Substitutions in a nanobody modelled against a PPC domain-containing protein

The starting design was a 121-residue nanobody, modelled with its CDR2 and CDR3 loops lying across a helix and neighbouring strands of the target, a PPC domain-containing protein from Flavobacteriales. All structures and binding effects described here were computed, and none was measured. Residues are numbered sequentially along each chain, without an antibody numbering scheme.

Target sequence: MVSVQDKASIVESLSDFVNNQHIQAGEVTGIGAVNEATLRFFTPSTKSYVDKTFKEQMEVTNISGNVSEVEGKPMLHLHITLGREDYTALAGHLLDAKIRGAAEFIFYPLNTKVVKTKNEEVGLNFYDFEK

Starting nanobody: QVQLVESGGGLVQAGGSLRLSCAASGFTISGYSLHWYRQAPGKEREWVAAIRLFSGSTHYADSVKGRFTISRDNAKNTVYLQMNSLKPEDTAVYYCNVQGSPTEDPGDNYWGQGTQVTVSS

Backbone model:
Amino acid sequence: MVSVQDKASIVESLSDFVNNQHIQAGEVTGIGAVNEATLRFFTPSTKSYVDKTFKEQMEVTNISGNVSEVEGKPMLHLHITLGREDYTALAGHLLDAKIRGAAEFIFYPLNTKVVKTKNEEVGLNFYDFEK
Amino acid sequence: QVQLVESGGGLVQAGGSLRLSCAASGFTISGYSLHWYRQAPGKEREWVAAIRLFSGSTHYADSVKGRFTISRDNAKNTVYLQMNSLKPEDTAVYYCNVQGSPTEDPGDNYWGQGTQVTVSS
Repeated sequence: MVSVQDKASIVESLSDFVNNQHIQAGEVTGIGAVNEATLRFFTPSTKSYVDKTFKEQMEVTNISGNVSEVEGKPMLHLHITLGREDYTALAGHLLDAKIRGAAEFIFYPLNTKVVKTKNEEVGLNFYDFEK
Repeated sequence: QVQLVESGGGLVQAGGSLRLSCAASGFTISGYSLHWYRQAPGKEREWVAAIRLFSGSTHYADSVKGRFTISRDNAKNTVYLQMNSLKPEDTAVYYCNVQGSPTEDPGDNYWGQGTQVTVSS
């Protein structure tokens, strides 16, 4: 169980926690509130990204993701659902967000190392069970 | 692709000031932190300062705390190192370094070519 303080970055805080606790693999879930979030969309046909930053108060109704290893370092793969003031939602791959209020996370660590390597044909990192 | 170009080095008298620049391309939200390192002749490269690129949080080595300030200009995609009260022991090649985001490419590590700073007594 991890609480992250107001004005902190979600990814910076989770990355610090994962490194300090030596978490090599696992699942993470969370909820909270943010006033800034940057999301990324990957287009497989062009292998390109479109990033967008939303600067408004939003409710984090769900963060889901996992921890794995890329080139000896922890990788956080996080997706987020954000509720807006008008009760519409936006969602996607999370690059980072700024907490405005609080955020709370649960980690479920695994007892094994899970490594990802980049698949150049697709342009994304995939689990590599041979490593 | 991240490319980093340092500038602003030169010769300065002790007690003087310089501002180093690290101009980046591909330096969007894919970067996690930007660091300044320095390496004096015959010595190991040492860490000087860092800025976390999303939050803007700054950190400094004890040897430069209070004298150096790291800052950024997002419109110019540039990070600065303001160096005040310079001492001869600050003489080194200064490098900027960008480390990849833990959500995208945590193994990525990009270096500039460096800029020479020489502090004369």

In the binder's CDR2, Arg52 and Ser55 met the target helix at Glu12 and Asp16, while Phe54 lay on the target strand from Asp96 to Lys98. In CDR3, Pro102 paired its backbone with target Leu76, Glu104 formed a salt bridge with target Arg40, and Pro106 rested on target Val70, Pro74 and Met75. This design was the first running best.

Trial 1 made the substitution G107N, at a CDR3 glycine that only grazed target Val70, Glu71 and Lys73. Predicted affinity fell. The asparagine hydrogen-bonded to the backbone of target Val70 and Glu71, but binder Pro102 lost target Val11 and binder Pro106 lost target Pro74. The new bonds may not have repaid the disturbance to the loop.

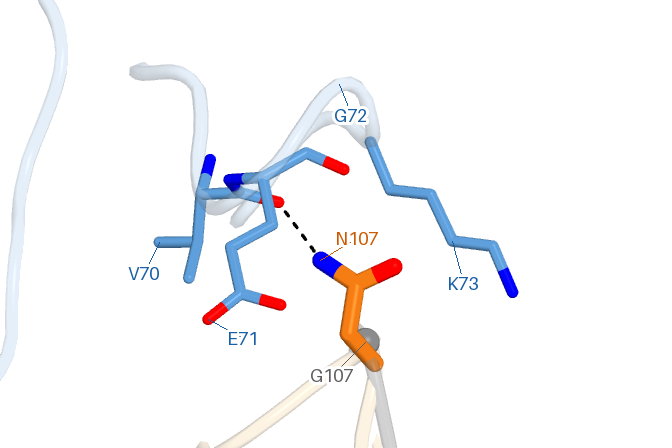
G107N beside target Val70, Glu71 and Lys73, with the old side chain in gray, the new one in orange and target residues in blue. Throughout, dashed lines are the polar contacts of just the one model drawn; the text follows the consensus of the predictions, so the two can differ.

Trial 2 combined S30T, Y32D and T103S. The serine had brushed target Arg40, the tyrosine had lain against target Glu12, and the threonine had touched target Val11. The variant was less likely to bind, by the model. Binder Ser103 kept that contact and bonded to the backbone of target Leu95, but neither new CDR1 residue held the target steadily. An aspartate near the acidic helix may have been unfavorable, though it was not tested alone.

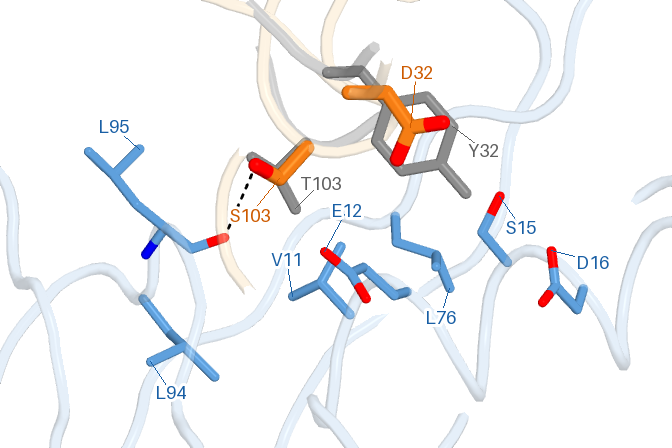
T103S and Y32D with target Val11, Glu12, Asp16 and Leu95.

Trial 3 brought together S55P, T103D and P106F, replacing residues that had respectively hydrogen-bonded to target Glu12, touched Val11, and covered Val70, Pro74 and Met75. Predicted affinity fell sharply, and the binder could not be placed reliably. Proline lacks serine's hydrogen-bond donors, aspartate brings charge to a nonpolar contact, and phenylalanine adds bulk, so any of the three could have contributed.

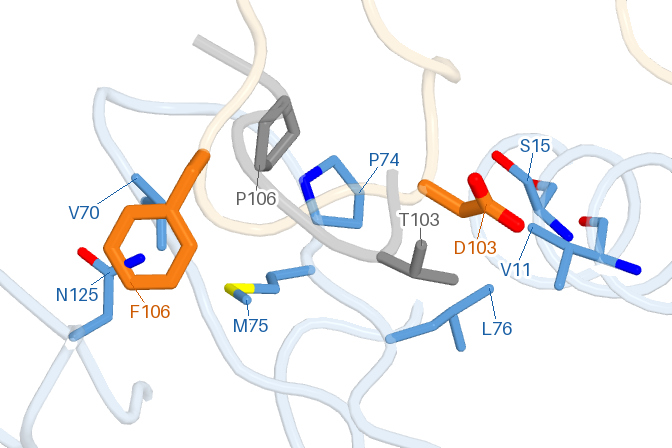
T103D and P106F laid onto the earlier pose, near target Val11, Val70, Pro74 and Met75.

Trial 4 tested P106Q alone, removing the ring that sat on target Val70, Pro74 and Met75. This was predicted to destabilize the complex greatly, and no dependable arrangement emerged. Proline probably supplied both a compact nonpolar surface and a fixed bend in CDR3, which glutamine could not reproduce.

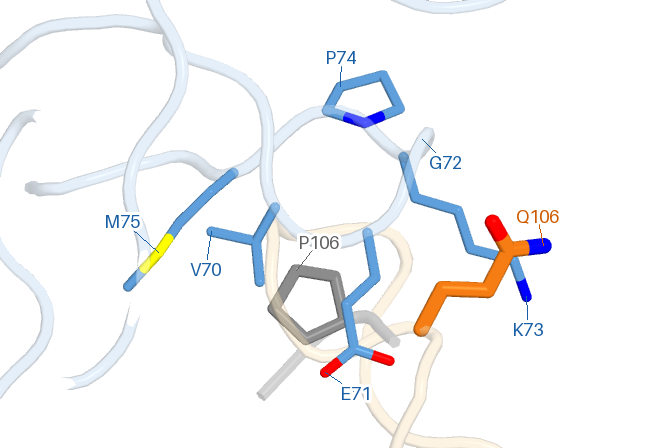
P106Q laid onto the earlier pose, beside target Val70, Pro74 and Met75.

Trial 5 combined Y32R, G107N and N109E. The tyrosine had touched target Glu12, the glycine had skimmed target Val70, Glu71 and Lys73, and binder Asn109 had no steady partner. Predicted affinity rose, and all three substitutions passed into the running best. Binder Asn107 bonded to the backbone of target Val70 and leaned on Lys73, while binder Arg32 and Glu109 made no lasting contact. In CDR1, Thr28 gained a hydrogen bond to target Arg40 and Ser30 reached target Leu95. Since G107N alone had lowered predicted affinity, the gain seemed to need at least one of its companions, perhaps through an effect on loop position or charge.

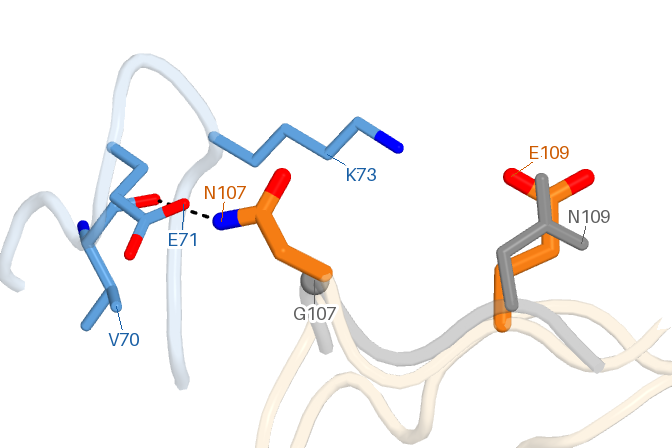
G107N and N109E with target Val70, Glu71 and Lys73.

Trial 6 introduced R52N, F54L and P102A. In the running best, the arginine formed salt bridges with target Glu12 and Asp16, the phenylalanine covered target Ser9, Glu36 and Asp96 to Lys98, and the proline met target Ser15 and Leu76. The model judged binding less likely. Leucine retained the ring's partners and alanine kept the backbone bond, but asparagine lost the salt bridges. That loss was a plausible cause, although other contacts changed too.

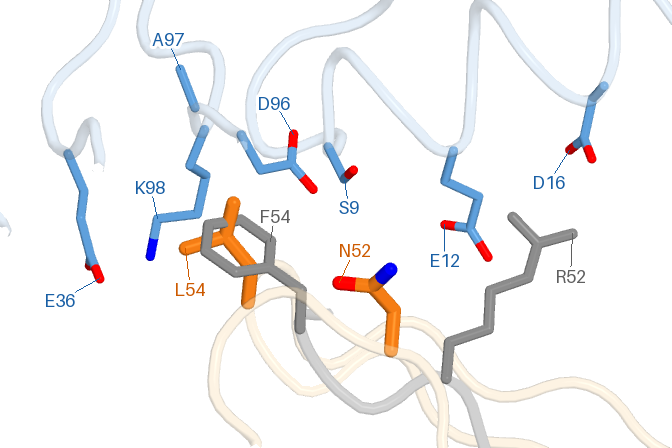
F54L and R52N with target Glu12, Asp16 and Asp96 to Lys98.

Trial 7 made F54L, S55G and N107Q. The old residues had respectively covered the patch around target Ala97, bonded to target Glu12, and bonded to the backbone of target Val70. Predicted affinity fell steeply. Leucine now reached only target Asp96 and Ala97, and the hydrogen bonds at both other positions disappeared. Loosening both loops at once probably added to the cost.

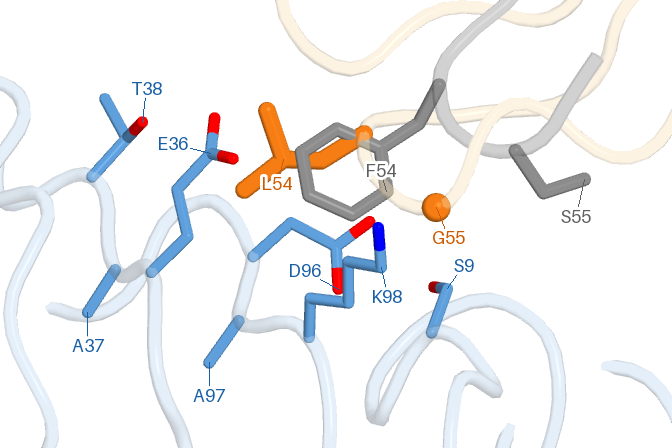
F54L and S55G near target Ser9, Glu36, Asp96 and Ala97.

Trial 8 tested P102D, at the proline that touched target Ser15 and paired with the backbone of target Leu76. The variant was far less likely to bind, by the model. The nanobody shifted, the aspartate hydrogen-bonded to target His93, and binder Thr103 left target Val11. The proline ring had probably held CDR3 in a shape suited to backbone pairing.

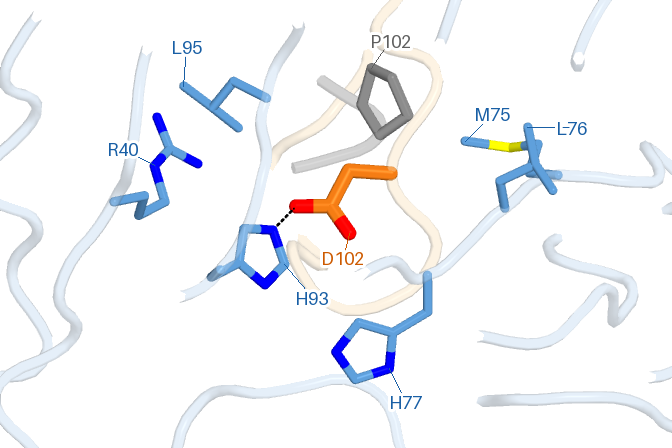
P102D near target Arg40, Leu76 and His93, with the old binder laid onto the new pose.

Trial 9 combined S30I, F54R and P102F, at residues that had met target Leu95, the patch around Ala97, and Ser15 and Leu76, respectively. The set was predicted to destabilize the complex severely. With no trustworthy placement, the new contacts were unknown, but losing either the aromatic surface or the proline's constraint could have mattered.

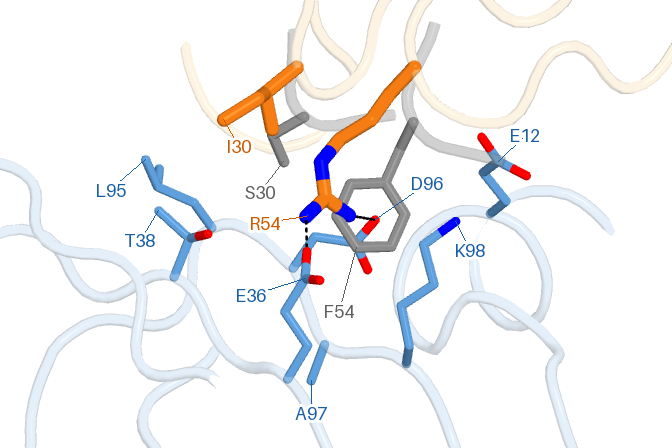
F54R and S30I with target Glu36 and Leu95 to Lys98.

Trial 10 made P106N, where the proline now lay on target Val70, Lys73 and Met75. Predicted affinity fell a long way, and the model found no convincing fit. Asparagine thus fared like the longer glutamine, suggesting that the loss of the rigid, nonpolar ring mattered more than side-chain length.

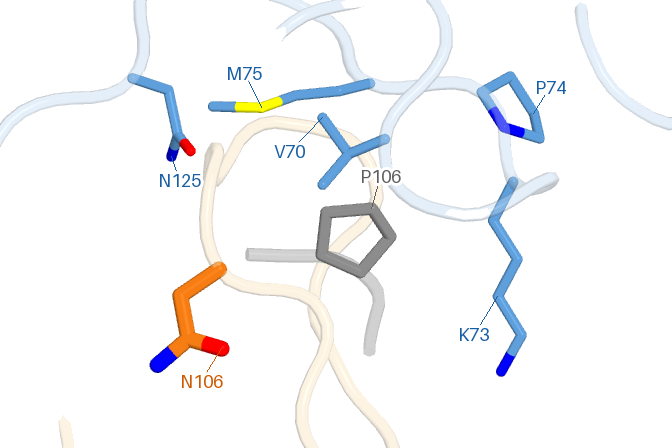
P106N laid onto the earlier pose, near target Val70, Lys73 and Met75.

Trial 11 joined T103F, P106Q and N107M. The threonine had touched target Val11, and the other two had shared the surface around target Val70 and Lys73. Binding became much less likely, by the model, and the nanobody's position was uncertain. P106Q alone had done similar harm to the starting design, so little could be inferred about its companions.

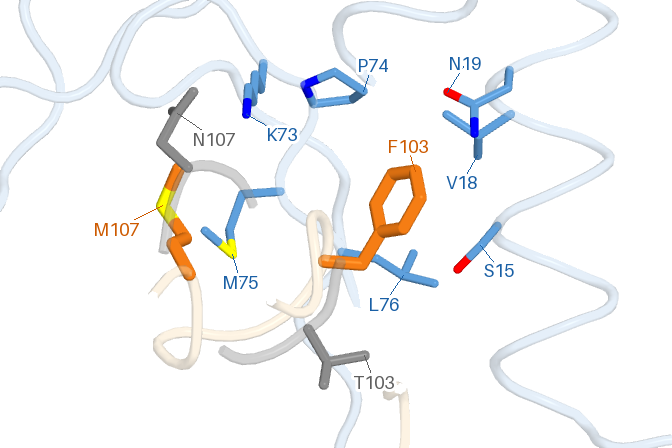
T103F and N107M with target Ser15 and Lys73 to Leu76.

Trial 12 tested R52H, replacing the arginine that bridged target Glu12 and Asp16. Predicted affinity fell. Histidine still touched the glutamate but formed no salt bridge, and binder Phe54 lost target Ser9. Like asparagine, histidine is shorter than arginine and largely neutral, which suggested that this acidic helix favored a long, positive side chain.

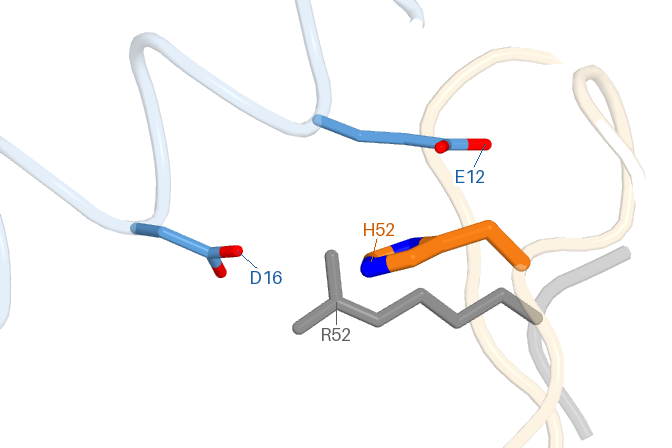
R52H beside target Glu12 and Asp16.

Trial 13 made R32Y, N107D and E109N, restoring two starting residues. Of the three replaced, only the asparagine had steady partners, target Val70 and Lys73. The changes were predicted to destabilize the complex strongly. The tyrosine regained target Glu12, but CDR1 lost target Arg40 and Leu95. The aspartate lacked the backbone bond and sat close to target Glu71, so charge repulsion probably compounded the reversal of the earlier gain.

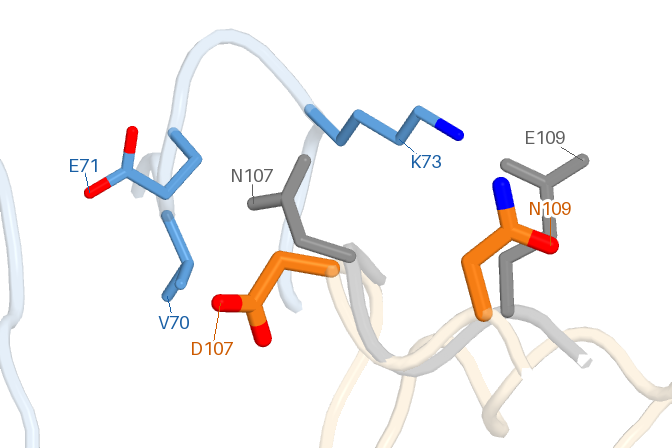
N107D and E109N with target Val70, Glu71 and Lys73.

Trial 14 tested T103Y, at the threonine resting on target Val11. Predicted affinity fell sharply, leaving no reliable picture of the complex. The likeliest reading was that an aromatic ring could not fit the space that threonine had occupied.

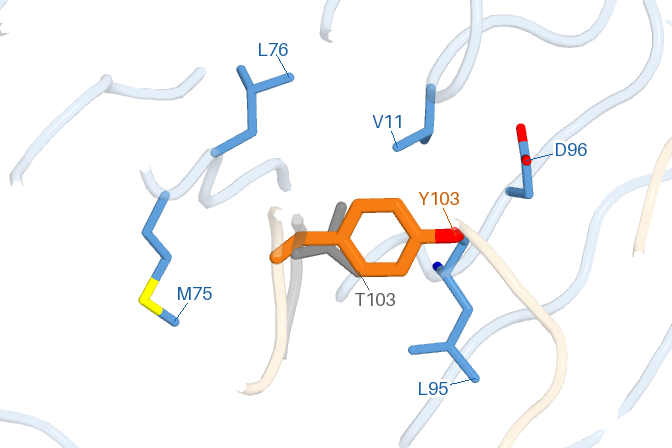
T103Y near target Val11, Leu76 and Leu95.

Trial 15 combined S30G, G31K and T103N. The serine had touched target Leu95, the glycine had grazed target Val11, Glu12 and Asp96, and the threonine had met target Val11. By the model, this variant was far less likely to bind. Although asparagine added bonds to the backbone of target Leu94 and Leu95, neither new CDR1 residue held a contact, and binder Thr28, Phe54 and Pro106 each lost a partner. These scattered losses may have outweighed the local gain.

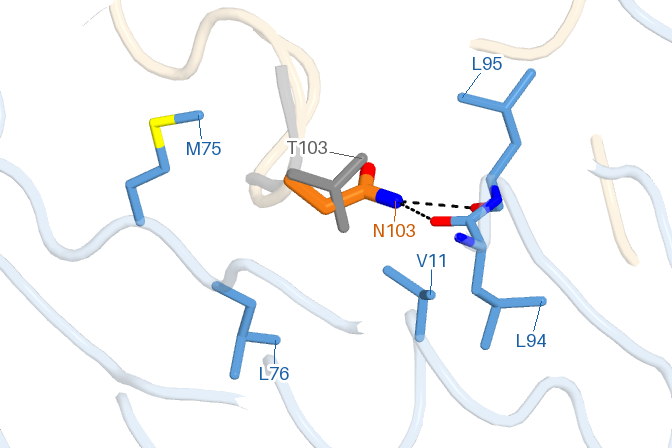
T103N with target Val11, Leu76, Leu94 and Leu95.

Trial 16 made Q99E, at a CDR3 glutamine with no steady target contact. The substitution was predicted to stabilize the complex and joined the running best. The glutamate had no steady partner either, so the contacts did not explain the improvement.

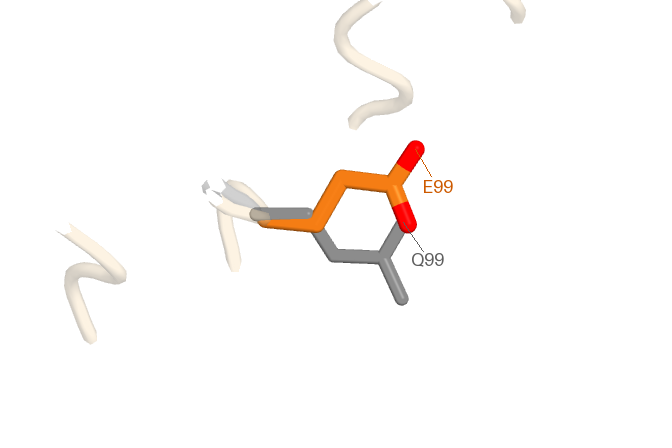
Q99E, with no target residue close enough to be drawn.

The overall best design carried Y32R, Q99E, G107N and N109E. Its predicted affinity was far above that of the start, and its interface was modelled with moderate confidence.

Final nanobody: QVQLVESGGGLVQAGGSLRLSCAASGFTISGRSLHWYRQAPGKEREWVAAIRLFSGSTHYADSVKGRFTISRDNAKNTVYLQMNSLKPEDTAVYYCNVEGSPTEDPNDEYWGQGTQVTVSS

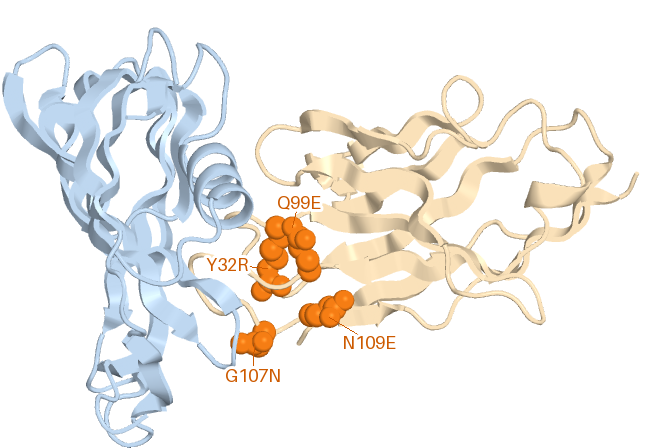
The whole final complex, with the target in pale blue, the binder in pale orange and the side chains that differ from the start as orange spheres.

In the binder's CDR2, the predictions favored a long, positive Arg52 facing target Glu12 and Asp16. They also favored aromatic Phe54 on the target strand and hydrogen-bonding Ser55, though these were changed only in combinations. In CDR3 they favored prolines at 102 and 106, for the backbone pairing with target Leu76 and the surface around target Val70 and Met75, and a compact residue such as Thr103 against target Val11. Binder Glu104, paired with target Arg40 and His93, was never varied.

Around this core, the predictions favored binder Thr28 and Ser30 within reach of target Arg40 and Leu95. They favored a neutral Asn107 when the binder also carried Arg32 and Glu109, and glutamate at binder position 99. They argued against replacing either proline, removing the charge at 52, putting an aromatic ring at 103 and, less certainly, placing an acid at 107 beside target Glu71.